# Mutating a nanobody against an Rrf2 family protein

An isoleucine stands out from a strand of the target, an Rrf2 family protein from Bacillota, offering a hydrophobic foothold among polar and charged neighbours. The binder is a nanobody whose CDR1 and CDR3 loops meet over this residue.

Target sequence: MKISTKGIYALEAMIELASRNTACVSIRDIAAARNCSVKYLEQIFKQLKKAQLLISIRGKDGGYQIAKDPEEITAKDIILAVEEKLDPVVCLSHTCTRSGICRTQPVWMGMQEQIYKVLESKTLKYLTDIYRNEVSA

Starting nanobody: QVQLQESGGGLVQAGGSLRLSCAASGTDSIFVWMGWYRQAPGKERELVAGIVSYGRTNYADSVKSRFTISRDNAKNTVYLQMNSLKPEDTAVYYCAAIDATPDSTRYWGQGTQVTVSS

In silico complex, binder last:
């Protein structure tokens, strides 16, 4: 399994947005804070908007804003918004003709379940709180 | 069809107050974001205030501390309480909303005139 640079930047950008006192933040400010190009971050934000995790607010005092309560957004939601492949192992489905005879399937499904469980257990609120404690402590 | 209807505009003396309302009809879905823009004669439409469905707000610098945005999700309605009004607040105020669809569809009201006389 490999989380791309895009997945890492998406998660970090969402934490940055959630940590700000203002609800709307310009993409230029986020790009500067994360030391990445505005053009690259625009690609990530387009996917986050499509996944209904971000909205853009037009106007001088607008910017990007988190679309849902950070308590309702998980690390899984953010990573899957920008990653084409998340599964660390090819998961055999009930539509796979080998699923009924594959003796290793319980191992792979168990591993996938734990990976998803970890990602789902980390809300954006939780990650933002950790970030704030580490910065201020 | 989704429609936004503003009300509460009018003429008021400087230092006075007005409360704008905007009710959405044609949907039972909660909008991700609702807000107000304004456009004075000869100027570009500008953001005044916004509020997301979970309660966080944002304001233009020119209206901070004087204006308060709130929403009632059960009524699909957004409110703008405008206090300490100034002649420069004179504009047509437009309600706007963004839905929860992947396209983030944007809706606009017809606008309501607010005139602040000195």
């Amino acid at each position: 399994m490999k989380i791309s640079t895009k997945g890492i930047y998406a998660l970090e950008a969402m934490i940055e947005l959630a940590s700000r006192n203002t609800a709307c933040v310009s993409i230029r400010d986020i790009a500067a804070a994360r030391n990445c190009s505005v053009k690259y971050l625009e690609q990530i934000f387009k996917q986050l908007k499509k996944a209904q995790l971000l909205i853009s607010i037009r106007g001088k005092d607008g910017g990007y804003q988190i679309a849902k309560d950070p308590e309702e957004i998980t690390a899984k939601d953010i990573i899957l918004a920008v990653e084409e492949k998340l599964d660390p192992v090819v998961c055999l489905s009930h539509t796979c003709t080998r699923s009924g005879i594959c003796r290793t399937q319980p191992v792979w499904m168990g591993m996938q379940e734990q990976i998803y469980k970890v990602l789902e257990s980390k809300t954006l609120k939780y990650l933002t709180d950790i970030y704030r404690n580490e910065v201020s402590a | 069809q989704v429609q936004l209807q503003e009300s509460g505009g009018g003429l008021v003396q400087a230092g006075g107050s007005l409360r704008l309302s905007c009710a959405a009809s044609g949907t039972d879905s909660i909008f991700v974001w609702m807000g107000w823009y304004r456009q004075a004669p000869g100027k570009e439409r500008e953001l005044v205030a916004g509020i997301v469905s979970y309660g966080r707000t944002n304001y233009a610098d020119s209206v901070k501390s004087r204006f308060t945005i709130s929403r009632d999700n059960a009524k699909n309605t957004v409110y703008l309480q405008m206090n300490s009004l100034k002649p420069e607040d004179t504009a047509v105020y437009y309600c706007a909303a963004i839905d929860a669809t992947p396209d983030s569809t944007r809706y606009w009201g017809q606008g309501t005139q607010v005139t602040v006389s000195s």

Residues are numbered sequentially along each chain, not by an antibody scheme. Every structure and every change in binding described here comes from computation, not measurement.

At the start, the binder's V32, W33 and I98 surround that isoleucine, I55. CDR2 lies against the target's R20 to C24 and Q65 to P70 stretches, and the framework reaches target I57 and R58. Each step mutates the best design so far, and only improvements are carried forward.

## Step 1: W33E and Y54V

Binder W33 covers target I55 and I57, while binder Y54 hydrogen-bonds to the target's I66 backbone and rests against K68, D69 and P70. What happens with W33E and Y54V?

The pair is predicted to be very harmful and is discarded. No reliable binding arrangement emerges. Glutamate probably suits the isoleucines poorly, and valine lacks tyrosine's reach and hydroxyl, but their effects cannot be separated.

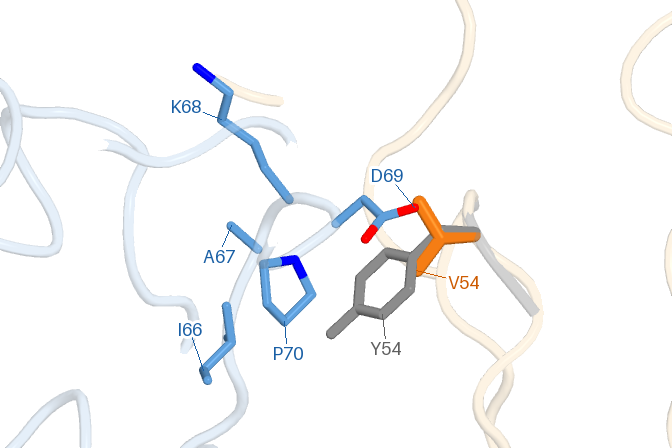
Y54V is overlaid on the earlier pose near target I66 to P70, with the old side chain gray, the new one orange and target residues blue. The close-ups each come from a single predicted structure, whose polar contacts are dashed; the description keeps to bonds found in a majority of the models.

## Step 2: Y54N and N58L

What if Y54N replaces that same tyrosine, while N58L changes a binder residue touching target A23 and C24?

This too is predicted to be very harmful, and the nanobody cannot be placed with confidence. Asparagine may be too short to stand in for the ring, or leucine may fit badly against the target loop. Neither stays.

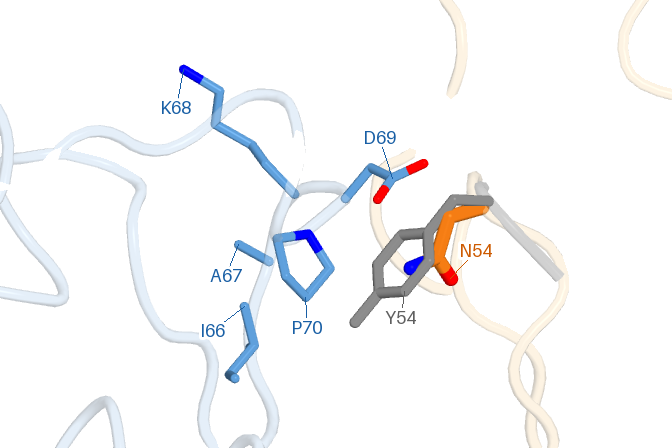
Y54N is overlaid on the earlier pose beside target I66, K68, D69 and P70.

## Step 3: V32Y and A100S

Binder V32 sits against target I55 and A67, and the backbone of binder A100 hydrogen-bonds to target Q52. How do V32Y and A100S fare?

They are dropped, being predicted to be severely harmful. There is no dependable complex to inspect. Tyrosine could crowd the space that valine occupies, though the serine may share the blame.

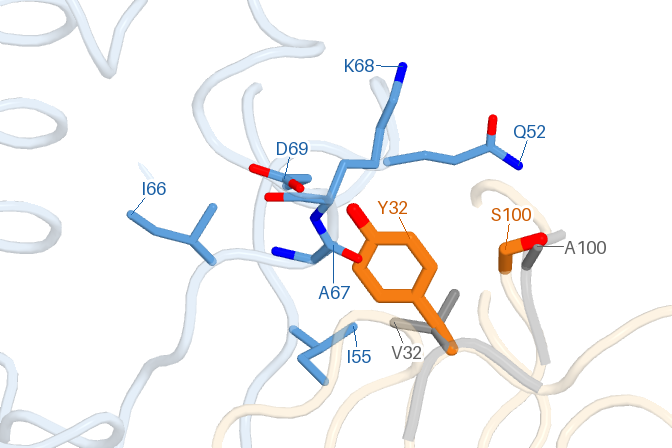
V32Y and A100S are overlaid on the earlier pose near target Q52, I55 and A67.

## Step 4: T101P

T101, in the binder's CDR3, only grazes target Q52. What does T101P do?

It is predicted to be harmful and is not kept. The binding position becomes uncertain, which so light a contact does not explain. Proline restricts the backbone and may distort the loop.

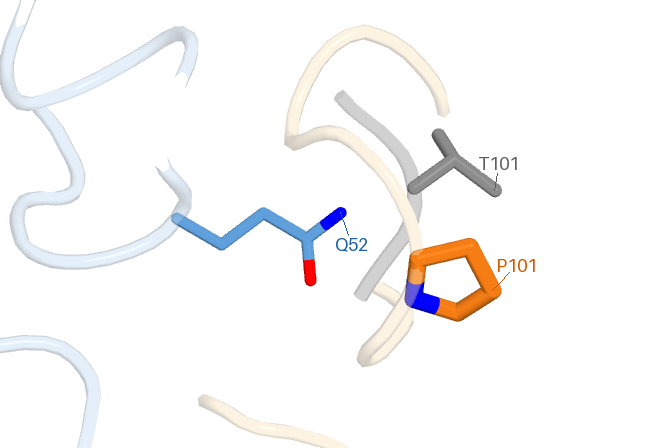
T101P is shown with target Q52.

## Step 5: P102F and T105E

Binder P102 leans on target Q52, whereas binder T105 has no lasting partner on the target. What comes of P102F with T105E?

The combination is predicted to be helpful and becomes the best design so far. E105 lies against target R58, forming a salt bridge with it and a hydrogen bond to its backbone, while F102 just brushes target I55. Elsewhere, binder D103 settles against target K49, and binder R106 loses its hydrogen bonds to target S56. The new charge pairing is a plausible source of the gain, although this step does not isolate it.

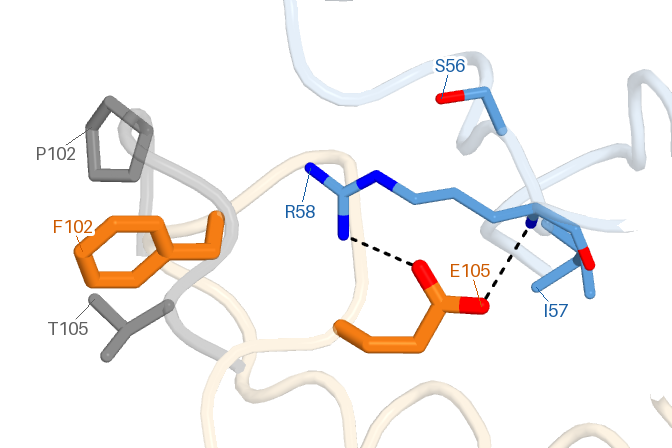
T105E and P102F appear near target S56, I57 and R58, with the old binder overlaid on the new pose.

## Step 6: D103F

Binder D103 now forms a salt bridge with target K49 and hydrogen-bonds through its backbone to target S56. What is the effect of D103F?

The mutation is predicted to be very harmful, so aspartate stays. No trustworthy pose remains. Phenylalanine cannot pair with lysine's charge, and its bulk may also pull the loop away from the target strand.

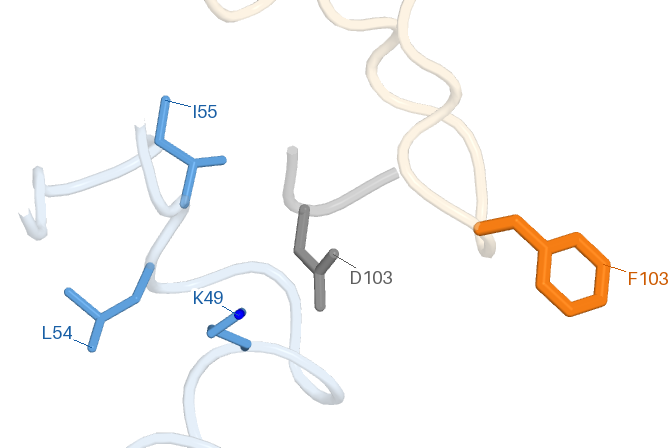
D103F is overlaid on the earlier pose beside target K49, L54 and I55.

## Step 7: V32M and F102M

With binder V32 against target I55 and A67, and binder F102 skimming I55, what do V32M and F102M change?

Together they are predicted to be harmful and are set aside. M32 meets valine's former partners only lightly, M102 holds no contact, and binder D103 loses its salt bridge to target K49. Long, flexible methionine may fit position 32 less well than a compact residue, but either mutation could be responsible.

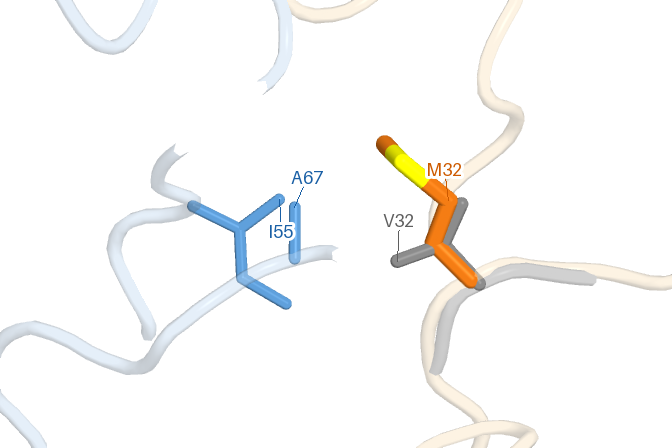
V32M is shown with target I55 and A67.

## Step 8: R56Y

At this point R56, in the binder's CDR2, hydrogen-bonds to the backbone of target R20. How does R56Y compare?

Tyrosine is predicted to be helpful here and is carried forward. It lies against target N21 and T22 and hydrogen-bonds to N21. A ring with a hydroxyl probably suits this polar loop by offering both a broad surface and a bonding group.

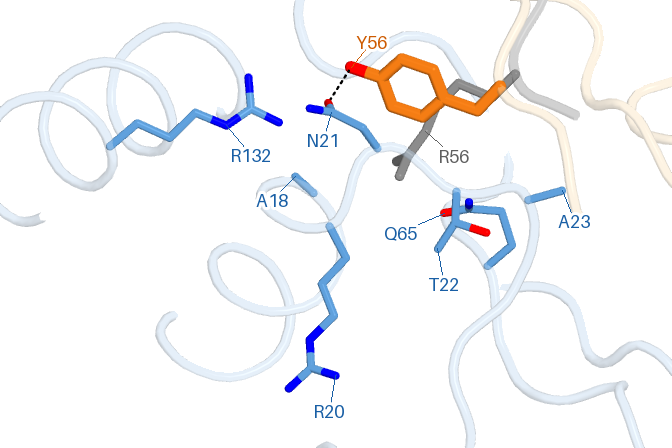
R56Y is shown among target A18, R20, N21, T22 and R132.

## Step 9: F102P

Binder F102 still makes only glancing contact with target I55. What if F102P restores the original proline?

The reversal is predicted to be harmless but brings no clear gain, so it is not adopted. The pose shifts: the P102 backbone hydrogen-bonds to target S56, and binder W33 moves from target I55 and I57 to A23. Phenylalanine seems dispensable, which points to T105E as the useful part of step 5.

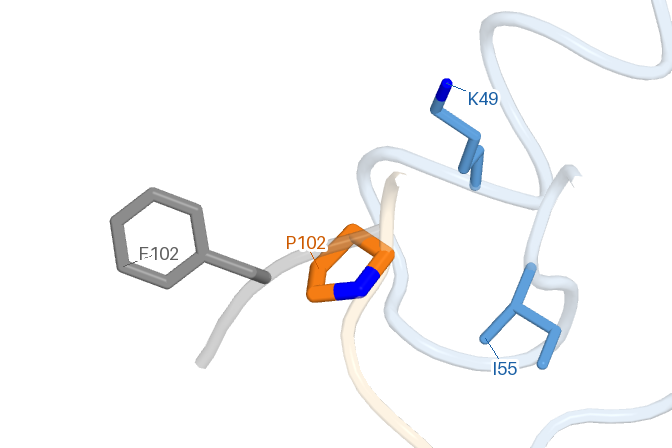
F102P is shown with target K49 and I55.

## Step 10: A100G and D103W

Binder A100 now lightly meets target Q52, and binder D103 engages target K49 and S56. Where do A100G and D103W lead?

They are predicted to be highly harmful and are rejected. The nanobody docks differently, with W103 against target A18, Q65, I66 and P70, and G100 grazing target N21 and T22. Losing the aspartate may release CDR3 from its earlier place, and glycine may loosen it further.

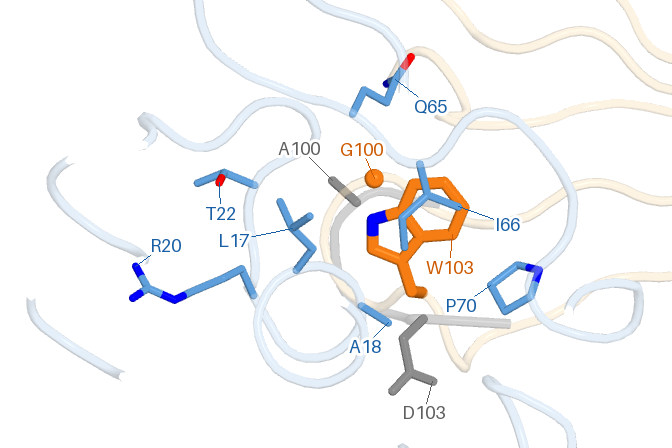
D103W and A100G appear near target A18, T22, Q65, I66 and P70, with the old binder overlaid on the new pose.

## Step 11: V32A and N58V

Binder V32 contacts target I55 and A67, and binder N58 contacts target A23 and C24. What about V32A with N58V?

This pair is predicted to be very harmful and goes no further. A32 scarcely reaches target I55 and A67, V58 keeps only target C24, and binder Y56 loses its hydrogen bond to target N21. A branched, nonpolar residue at 58 may unsettle CDR2, though this step alone cannot assign the loss.

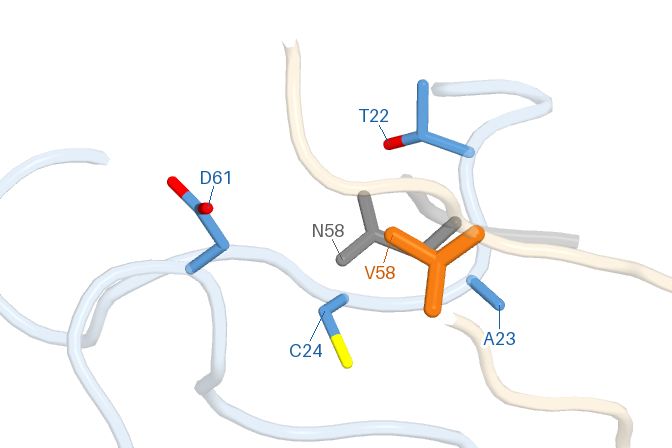
N58V is shown with target T22, A23, C24 and D61.

## Step 12: V52T and F102P

Binder V52 rests on target A23, while binder F102 brushes target I55. What follows when V52T accompanies F102P?

The result is predicted to be harmful, and the best design so far stands. The pose shifts much as in step 9, with P102 bonding to target S56, and T52 has no persistent contact. Since F102P alone makes little difference, the polar threonine is the likely cause.

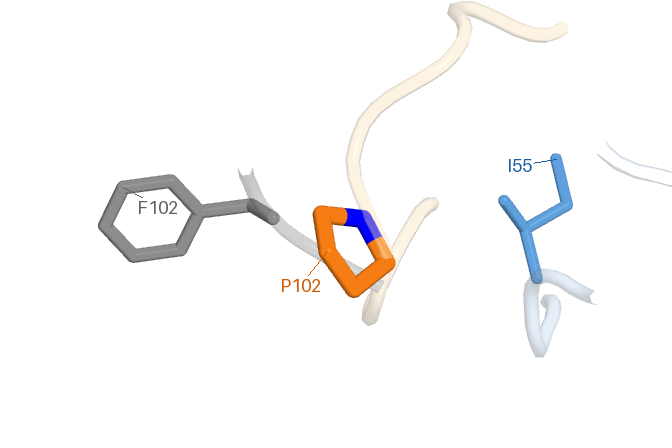
F102P is shown beside target I55.

## Step 13: N58V and D103W

What happens when N58V alters the binder's contact with target A23 and C24, and D103W replaces the partner of target K49 and S56?

The mutations are predicted to be strongly harmful, and both are dropped. In a different pose, V58 meets target K68 and W103 lies on target Q65, I66 and P70. The resemblance to step 10 suggests that tryptophan drives the rearrangement, although it is never tested alone.

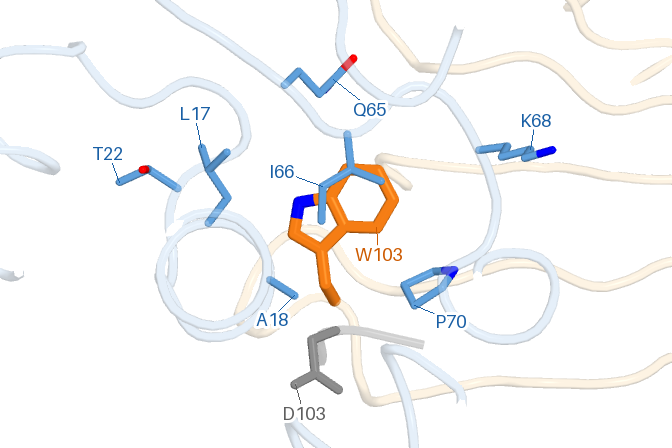
D103W appears near target Q65, I66, K68 and P70, with the old binder overlaid on the new pose.

## Step 14: V32A and F102P

Binder V32 remains on target I55 and A67, with binder F102 at the edge of I55. How do V32A and F102P behave together?

They are predicted to be helpful, and both join the best design so far. A32 sits against target I55 and A67, and P102 meets target K50. The binder also gains contacts from I98 to target I57, from S104 to target I55, and from Y56 to the backbone of target A18.

Because F102P alone changes little, alanine probably supplies the gain, at least alongside proline, perhaps by letting the loops settle closer. That also casts suspicion on N58V in step 11.

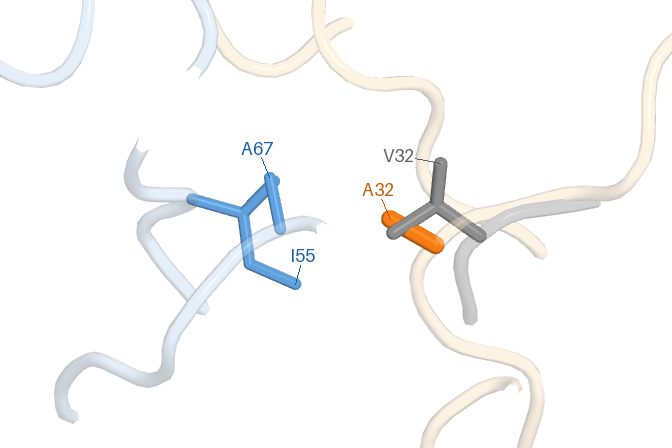
V32A is shown with target I55 and A67.

## Step 15: V52T

Binder V52 now touches both A23 and Q65 of the target. What does V52T do by itself?

It is predicted to be very harmful, so valine remains. Threonine keeps the same neighbours, so its own contacts do not explain the loss. However, binder Y56 and S104 lose their hydrogen bonds to the backbones of target A18 and S56, respectively. Replacing a methyl with a hydroxyl may be costly in this sheltered spot, consistent with step 12.

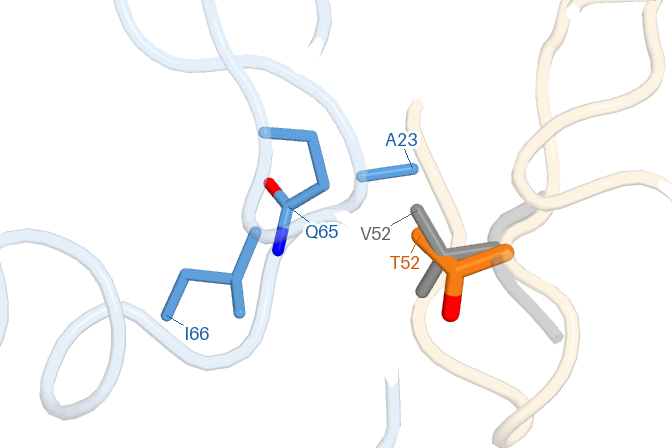
V52T is shown with target A23, Q65 and I66.

## Step 16: I98L

Binder I98 spans target I55 and I57. What does moving its branch point, through I98L, do?

The swap is predicted to be very harmful and is discarded. L98 retains target I55 but loses I57, and binder S104 gives up its contact with target I55 and its hydrogen bonds to target S56. The two side chains are similarly hydrophobic, so shape is the likely explanation.

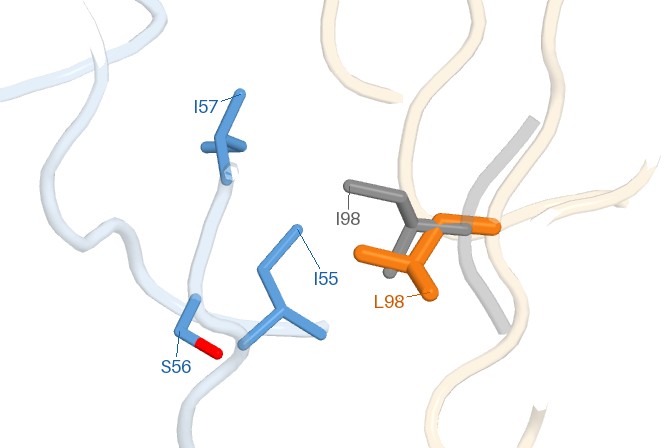
I98L is shown with target I55, S56 and I57.

## The resulting design: V32A, R56Y and T105E

The overall best design comes from step 14. It carries V32A, R56Y and T105E, with position 102 back to proline. It is predicted to bind far better than the starting nanobody, with moderate confidence in the modelled interface.

Final sequence: QVQLQESGGGLVQAGGSLRLSCAASGTDSIFAWMGWYRQAPGKERELVAGIVSYGYTNYADSVKSRFTISRDNAKNTVYLQMNSLKPEDTAVYYCAAIDATPDSERYWGQGTQVTVSS

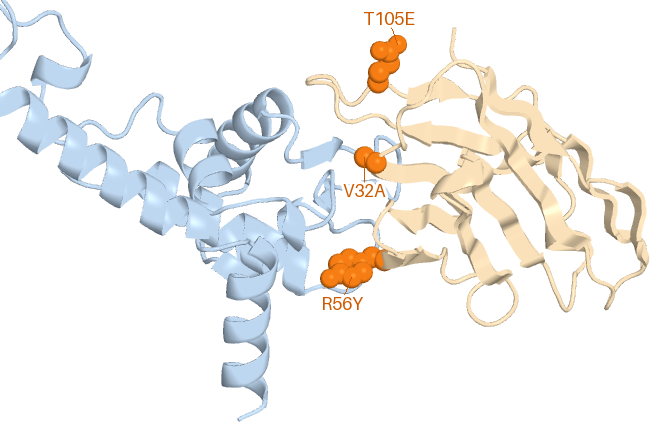
The whole final complex shows the target in pale blue and the binder in pale orange, with the V32A, R56Y and T105E side chains as orange spheres.

## What does this target want from a binder?

The predictions favor a closely fitted hydrophobic cover for target I55 and I57. The binder supplies it with tryptophan at 33, isoleucine at 98 and a small residue at 32, with alanine preferred when 102 is proline. Along the same stretch, binder S104 hydrogen-bonds to target S56, and binder Y37 and R106 bond to the backbone of target R58.

In CDR2, they favor tyrosines that combine packing with hydrogen bonds: Y54 against target I66 and K68 to P70, and Y56 against target A18, N21, T22 and R132. Nonpolar V52, the T57 backbone and N58 complete the binder's hold around target A23.

They also favor keeping the binder's acidic D103 and E105. These pair with target K49 and R58 in earlier models, although neither salt bridge appears in the final interface.

The predictions argue against proline at binder position 101, aromatics at 103, threonine at 52 and leucine at 98. Bulky residues at 32 and replacements for W33, Y54 or N58 also look unfavorable, though that evidence comes only from paired mutations.